Biochemist: This site on a Pseudomonas MBL fold metallo-hydrolase mixes nonpolar side chains with charged ones and with strand backbone that can hydrogen-bond. How does a binder cover the greasy parts while satisfying the polar groups beside them?

The target sequence is: AIETVTGSCHQLCMDAVNNLLIDCGSVQAAENSDVTGFGFPPASIRALLLTHVHNDHVGRIPELLASGYKGPIICSEPSAHLLPLVMEDILGIHFGRDSAQVNRHLDAIDKRTIALPFDSWFELIATESLHCRVRLQRAGHILGSACIECDLT

The starting design, a 65-residue minibinder, is: MTMLENVLRQLKKIFGKDAADLTEEDLKYKARFQFATDEDGEWIVRITIDGRTFTLTERQLEEDQ

Predicted structure:
Amino acid sequence: AIETVTGSCHQLCMDAVNNLLIDCGSVQAAENSDVTGFGFPPASIRALLLTHVHNDHVGRIPELLASGYKGPIICSEPSAHLLPLVMEDILGIHFGRDSAQVNRHLDAIDKRTIALPFDSWFELIATESLHCRVRLQRAGHILGSACIECDLT
Amino acid sequence: MTMLENVLRQLKKIFGKDAADLTEEDLKYKARFQFATDEDGEWIVRITIDGRTFTLTERQLEEDQ
Repeated sequence: AIETVTGSCHQLCMDAVNNLLIDCGSVQAAENSDVTGFGFPPASIRALLLTHVHNDHVGRIPELLASGYKGPIICSEPSAHLLPLVMEDILGIHFGRDSAQVNRHLDAIDKRTIALPFDSWFELIATESLHCRVRLQRAGHILGSACIECDLT
Repeated sequence: MTMLENVLRQLKKIFGKDAADLTEEDLKYKARFQFATDEDGEWIVRITIDGRTFTLTERQLEEDQ
């Protein structure tokens, strides 16, 4: 049987210094590198967009935050309700019985969360040379799943 | 507290009456954002709405409220 690739973490490069990260899970590339966390500078990631909240798509969010990422975590309204529940389980594995650390991380994620309705444009980047707006469209996978539409100009 | 709630609170705290009329719905549906780093490497959020432009730094967003 052919094994499918699990996890998702895709970088959308809008220009040399403006990138979006779509999902933040374990995606082991063929190179099997132990170098640095994501292989890209977190300061260049302007926003993290989540399609849905399966472990394979959100499991590296704690690593992203530890790398110094300070940008928004953008997802659908249902995904935003589910995200702390999924992340509590993931953080519990990382920190065990240290509930204060788990709660601090959950608070940090919540403070970066932007919950968007489906089917409405959100103006994510507006500079003189780059304009990006995003719209979440319902997908049929799990509750809150979204196809992410990016409109670049 | 979510990011837009925190942004709104800090806008009102820092910019007073210039931001007093803003709501979370205004930020969600009418604002244009820029999430970036400045030339010193500090994270910023720039918000433009109805011809008004506000800039918040990482430190301002993290200040004890």

Structural biologist: Every structure and outcome here is computed, with nothing measured at the bench. In the starting model, the binder's first strand pairs with target E123 and A126. Its first helix lies against target I114, its second against P117, and its second strand against the loop around K70. Each candidate modifies the running best, initially the starting design.

Biochemist: What does M1K/R32K/F33V do?

Structural biologist: Predicted affinity falls sharply. Originally, binder M1 makes a backbone hydrogen bond to target D110, R32 rests on target E123 and A126, and F33 covers target F122. The candidate has no reliable pose, so the loss cannot be traced to one replacement.

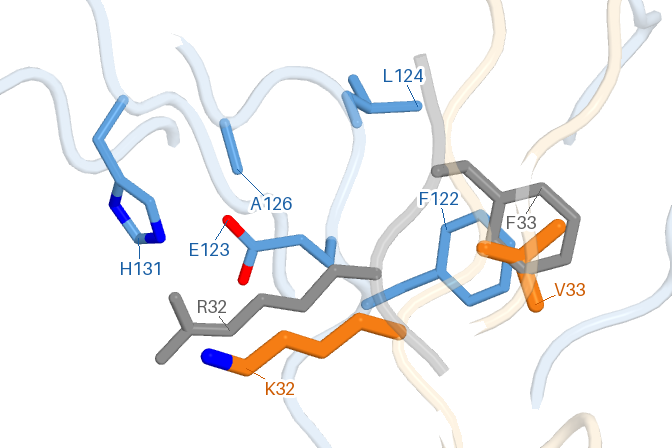
Binder F33V and R32K near target F122, E123 and A126, with old side chains gray, new ones orange and target residues blue. Each close-up shows one of several predicted models, with close polar atoms joined by dashes; the discussion ignores those that don't recur across predictions.

Biochemist: How about R32M/F35Y/W43Q?

Structural biologist: There is a large fall in predicted affinity. Binder F35, on the first strand, had covered target P72 and L124, while W43, on the second, lay along target Y69 to G71. More polar groups may suit these spots poorly, but the new complex is too uncertain to tell.

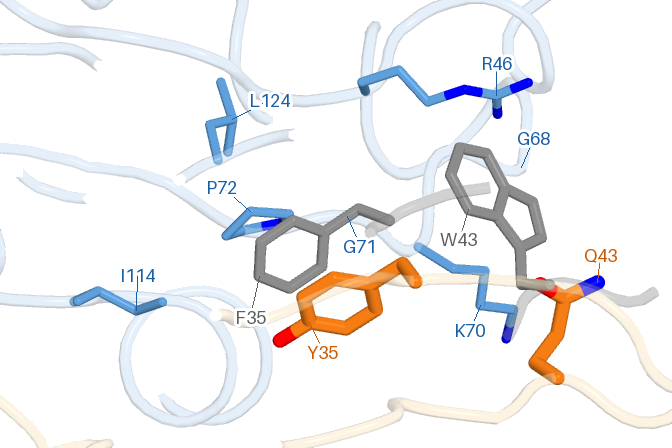
Binder F35Y and W43Q with target K70, G71, P72 and L124.

Biochemist: And F33P/F35L?

Structural biologist: Predicted affinity falls steeply, with no dependable pose. The binder gives up the rings that met target F122, P72 and L124. Proline also lacks an amide hydrogen, which could disrupt the strand pairing.

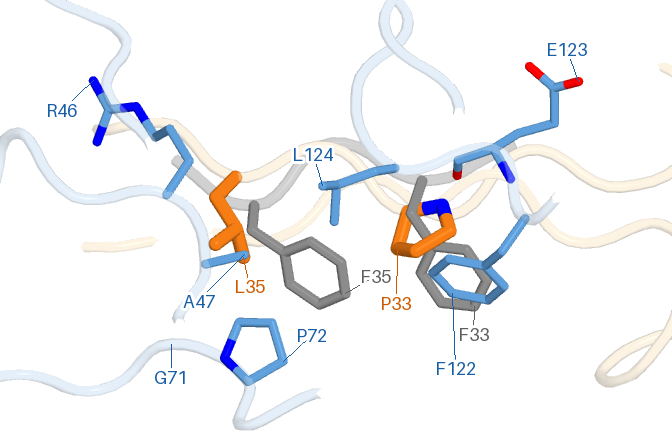
Binder F35L and F33P, laid onto the earlier pose, near target P72, F122, E123 and L124.

Biochemist: What comes of Y29H/Q34D/W43F?

Structural biologist: Predicted affinity falls, though less severely. Binder H29 only grazes target P117 and S120, where tyrosine packed. D34 trades contact with target T127 for a salt bridge to R46. F43 keeps target K70 and G71 but loses tryptophan's wider packing and its hydrogen bond to the G68 backbone. The losses apparently outweigh the new charge pair.

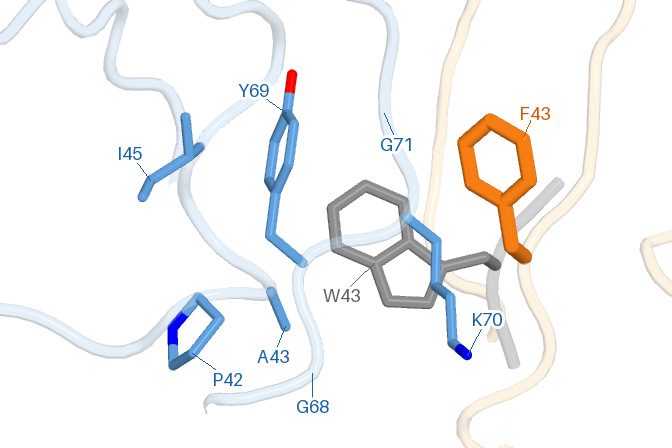
Binder W43F beside target A43 and G68 to G71.

Biochemist: What about F33Y/T48Q?

Structural biologist: Predicted affinity rises, making this the running best. Binder Y33 keeps phenylalanine's packing against target F122 and its backbone bonds to E123 and A126. On the second strand, Q48 brushes target A126, where threonine had no lasting contact. These small differences don't reveal which replacement helps.

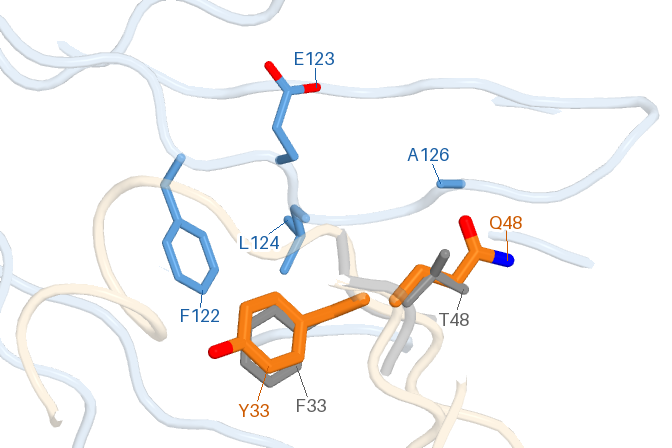
Binder F33Y and T48Q with target F122, E123 and A126.

Biochemist: From there, what does M1R/Y33F give?

Structural biologist: A steep fall in predicted affinity, and no trustworthy pose. Phenylalanine already sat against target F122 in the starting design, so suspicion leans toward replacing binder M1, which bonded to target D110. Neither replacement is isolated, however.

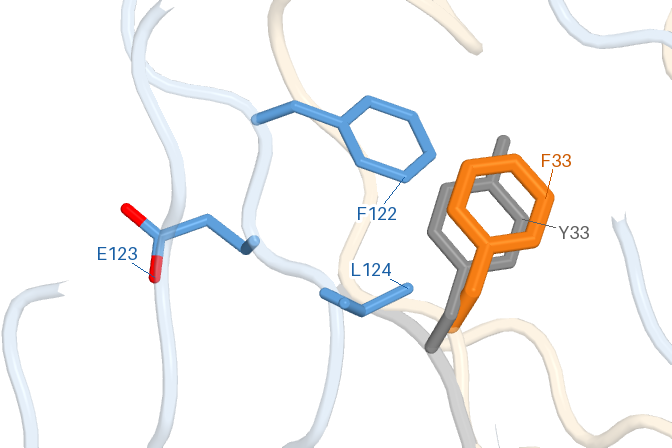
Binder Y33F, laid onto the earlier pose, beside target F122, E123 and L124.

Biochemist: And T2S/Y33L?

Structural biologist: Predicted affinity falls a long way. Binder S2 skims target D110, K111 and T113, as threonine did. L33 still meets target F122, but its backbone pairs with E123 and I125 rather than E123 and A126. Packing on target S120 and T127 disappears, although binder W43 gains contacts. A ring at position 33 may help keep the strand aligned.

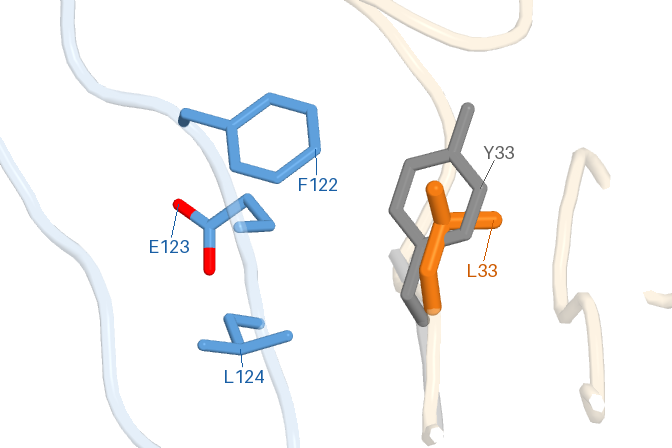
Binder Y33L against target F122, E123 and L124.

Biochemist: What happens with Y29D/Y33L?

Structural biologist: Here too, predicted affinity falls heavily. Binder D29 lets go of target P117 and S120, L33 again pairs with target I125 in place of A126, and the pose shifts. Aspartate probably cannot supply the nonpolar face that tyrosine offered the proline.

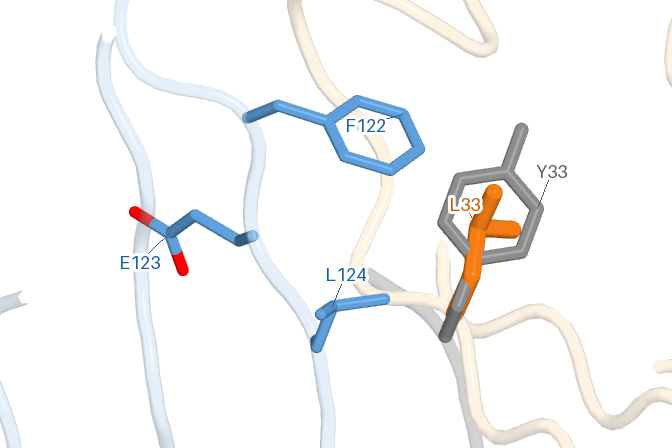
Binder Y33L alongside target F122 to L124.

Biochemist: How does I14H/T37H fare?

Structural biologist: Predicted affinity rises, and both replacements carry forward. On the binder's first strand, T37 only grazed target R46, whereas H37 settles against target A43. Binder position 14 has no steady target contact before or after, so the new packing is the likelier explanation, though it is not isolated.

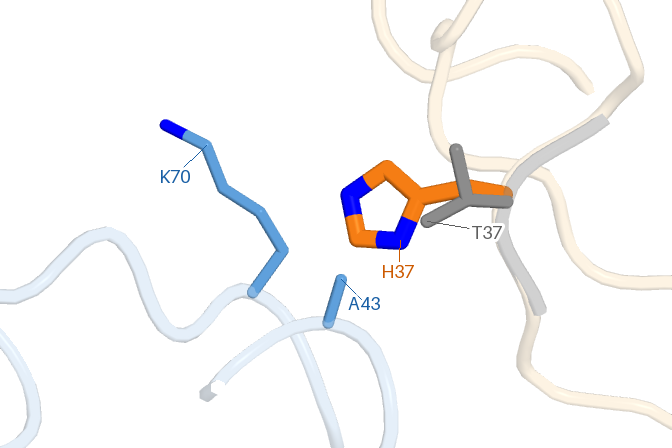
Binder T37H near target A43 and K70.

Biochemist: What about M3I/L27F/E58A?

Structural biologist: Predicted affinity falls sharply, and the binder cannot be placed reliably. Its M3 had nestled against target P72, R112 and I114, L27 had brushed target F122, and E58 had a salt bridge to target K70. Alanine cannot make that bridge, and branched isoleucine may fit poorly where flexible methionine lay.

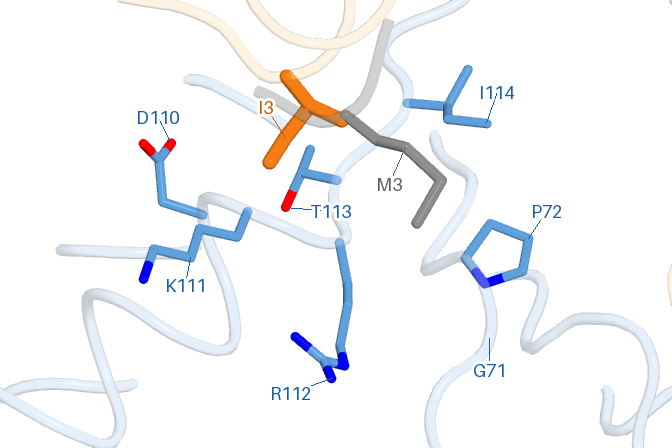
Binder M3I, laid onto the earlier pose, among target P72, R112, T113 and I114.

Biochemist: And L27N/K28R, in the second helix?

Structural biologist: The fall in predicted affinity is large. Binder N27 loses leucine's light touch on target F122. R28 keeps neither lysine's salt bridge to target E77 nor its hydrogen bond to the A115 backbone, and binder Y33 loses its bond to target A126. Preserving the charge does not preserve the contacts.

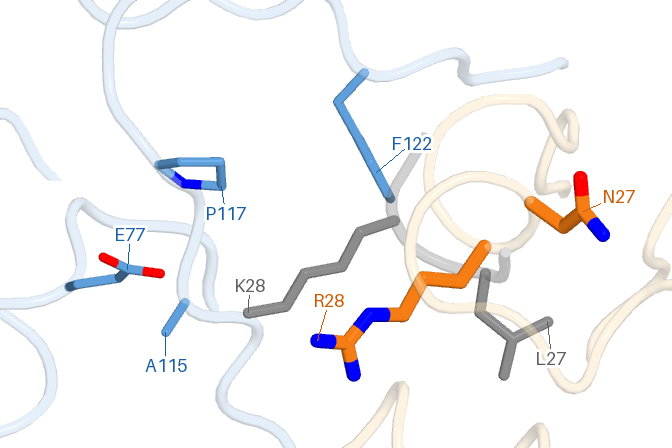
Binder K28R and L27N with target E77, A115, P117 and F122.

Biochemist: What does K28L/Q34D/W43F do?

Structural biologist: Predicted affinity rises, giving a new running best. Binder L28 exchanges lysine's polar contacts for packing on target P117. D34 bridges to target R46 while retaining T127, and F43 covers target K70 and G71 as tryptophan did. Binder F35 also gains contact with target I114 and a backbone hydrogen bond to R46. Q34D/W43F lost ground alongside Y29H, so keeping Y29 or adding L28 may matter, though the backgrounds also differ.

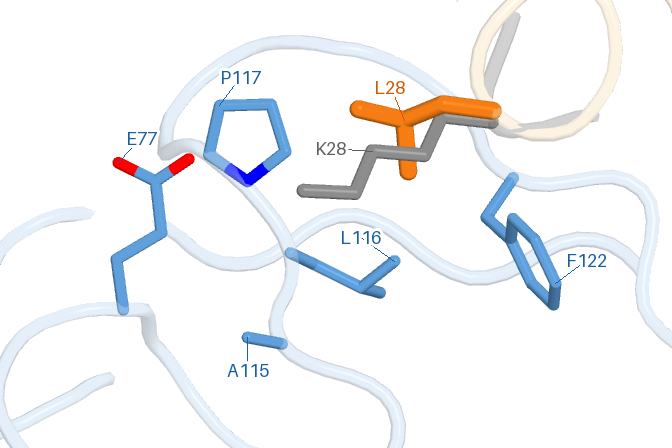
Binder K28L near target E77, A115, L116 and P117.

Biochemist: How about L4F/Y29N/E58W?

Structural biologist: Predicted affinity falls steeply. Binder F4 adds target F122 to leucine's contact with I114, but N29 leaves target P117 and S120. W58 lies on target K70 and R112 without glutamate's salt bridge, and the pose shifts. The added bulk seems not to repay the losses.

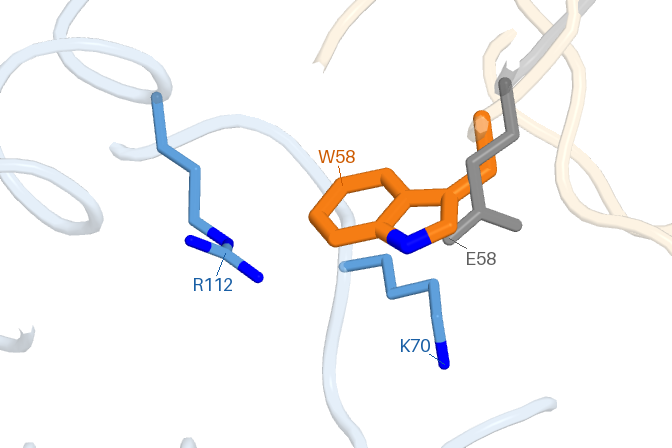
Binder E58W beside target K70 and R112.

Biochemist: And L27K/L28M?

Structural biologist: This brings a large fall in predicted affinity. Binder M28 reaches target L116 as well as P117, while K27 loses the slight contact with target F122. Binder Y29 slips off target S120, and D34 off target T127, so the pair may unsettle its neighbors.

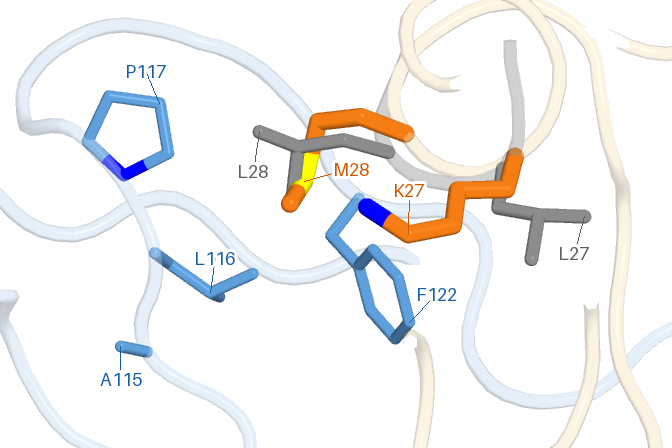
Binder L28M and L27K with target L116, P117 and F122.

Biochemist: What comes of L28F/Y29Q?

Structural biologist: Predicted affinity falls far below that of the running best. Binder F28 meets target L116 instead of P117, and Q29 makes no lasting contact. Neither position now covers that proline, a plausible reason for the loss.

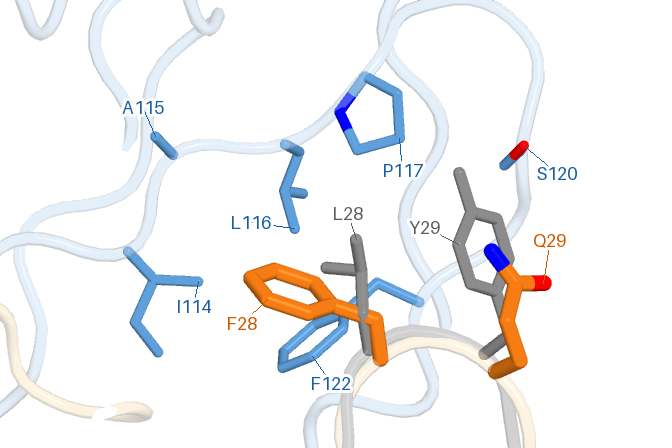
Binder L28F and Y29Q near target L116, P117 and S120.

Biochemist: What about D34N/F35Y?

Structural biologist: Predicted affinity falls sharply. Binder N34 reduces the salt bridge with target R46 to a hydrogen bond, and Y35 keeps target P72 and L124 but loses I114. The missing charge, a hydroxyl in nonpolar surroundings, or both could be responsible.

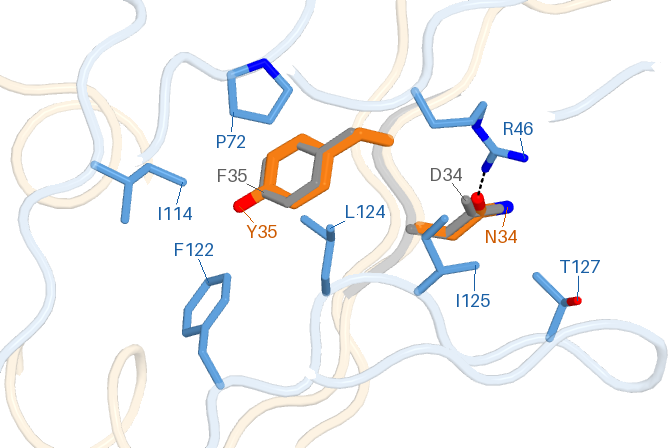
Binder F35Y and D34N among target R46, P72, I114 and L124.

Biochemist: How does T2S/F43I fare?

Structural biologist: Its predicted affinity falls greatly. Binder position 2 keeps the same faint contacts, but I43 only skims target K70 and G71, where phenylalanine packed. A flat ring probably covers this loop better than a branched chain.

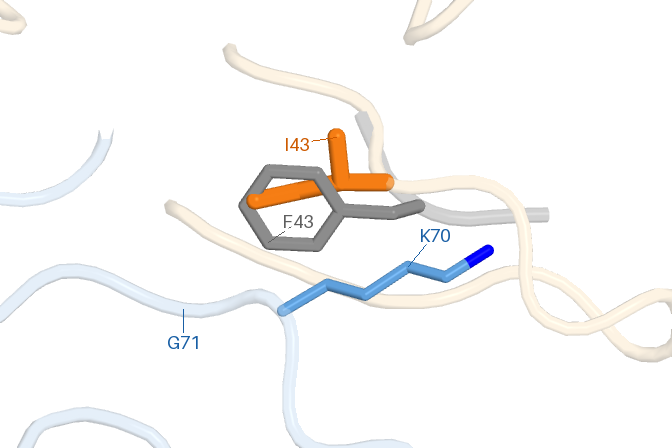
Binder F43I against target K70 and G71.

Biochemist: And R32K/F35R?

Structural biologist: Predicted affinity falls heavily, leaving no credible pose. Binder R32 had rested on target E123 and A126, and F35 on target P72, I114 and L124. Arginine at 35 would bring charge to that nonpolar patch, near positive target R46, which is probably costly.

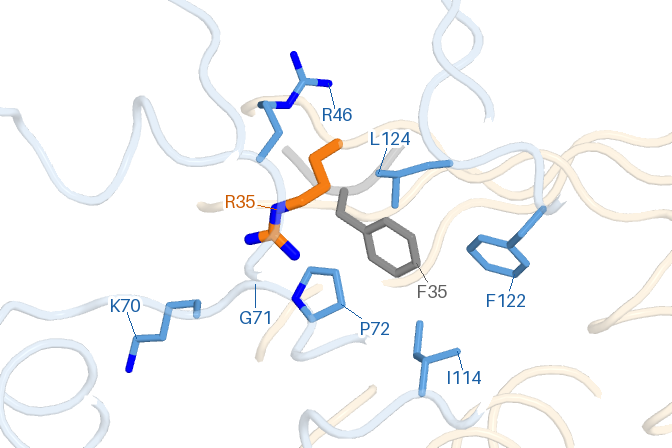
Binder F35R, laid onto the earlier pose, near target R46, P72, I114 and L124.

Biochemist: What does L4I/L28I/D34S give?

Structural biologist: A large fall in predicted affinity. The old residues met target I114, P117 and R46, respectively. Now the binder sits elsewhere, with I4 and I28 on target M14 and S34 grazing target C147 to E149. These contacts don't explain which replacement displaces it.

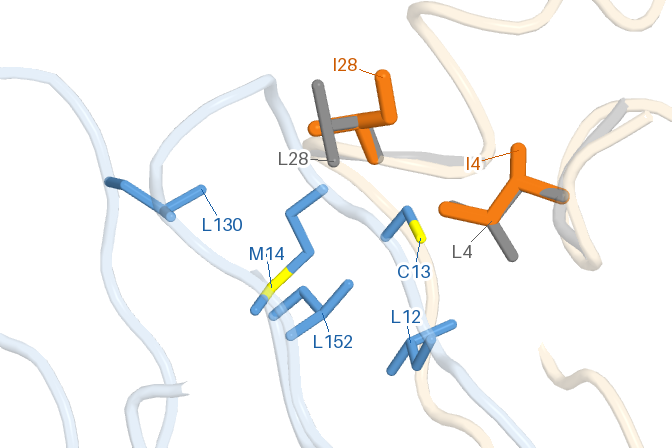
Binder L28I and L4I, with the old binder laid onto the new pose, near target L12, C13 and M14.

Biochemist: Which design is best overall?

Structural biologist: The one carrying I14H/K28L/F33Y/Q34D/T37H/W43F/T48Q. Its predicted affinity is far above the starting design's, and its interface is modelled with confidence.

Its sequence is: MTMLENVLRQLKKHFGKDAADLTEEDLLYKARYDFAHDEDGEFIVRIQIDGRTFTLTERQLEEDQ

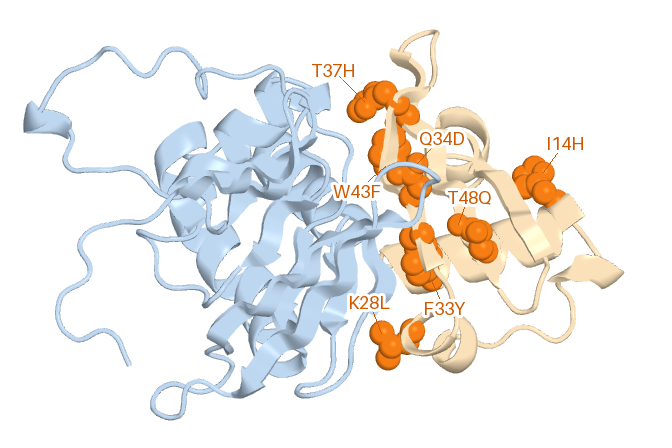
The whole final complex, with the target pale blue, the binder pale orange and side chains that differ from the start as orange spheres.

Biochemist: So what does this target want from a binder?

Structural biologist: The predictions favor a strand paired with target E123 and A126, carrying an aromatic ring at binder position 33 for target F122 and phenylalanine at 35 for target P72, I114 and L124. Along that strand, they favor aspartate at 34 facing target R46 and histidine at 37 against target A43.

Around the strand, the favored design covers target P117 with binder L28 and Y29, and target K70 and G71 with a ring at 43. It keeps binder M3 and L4 against target I114, and E58 paired with target K70.

The predictions discourage nonaromatic residues at binder positions 33 and 43, smaller polar ones at 29, and a hydroxyl or charge at 35. Extra bulk is no sure gain either. Since the replacements all come in groups, each single-position preference remains an inference.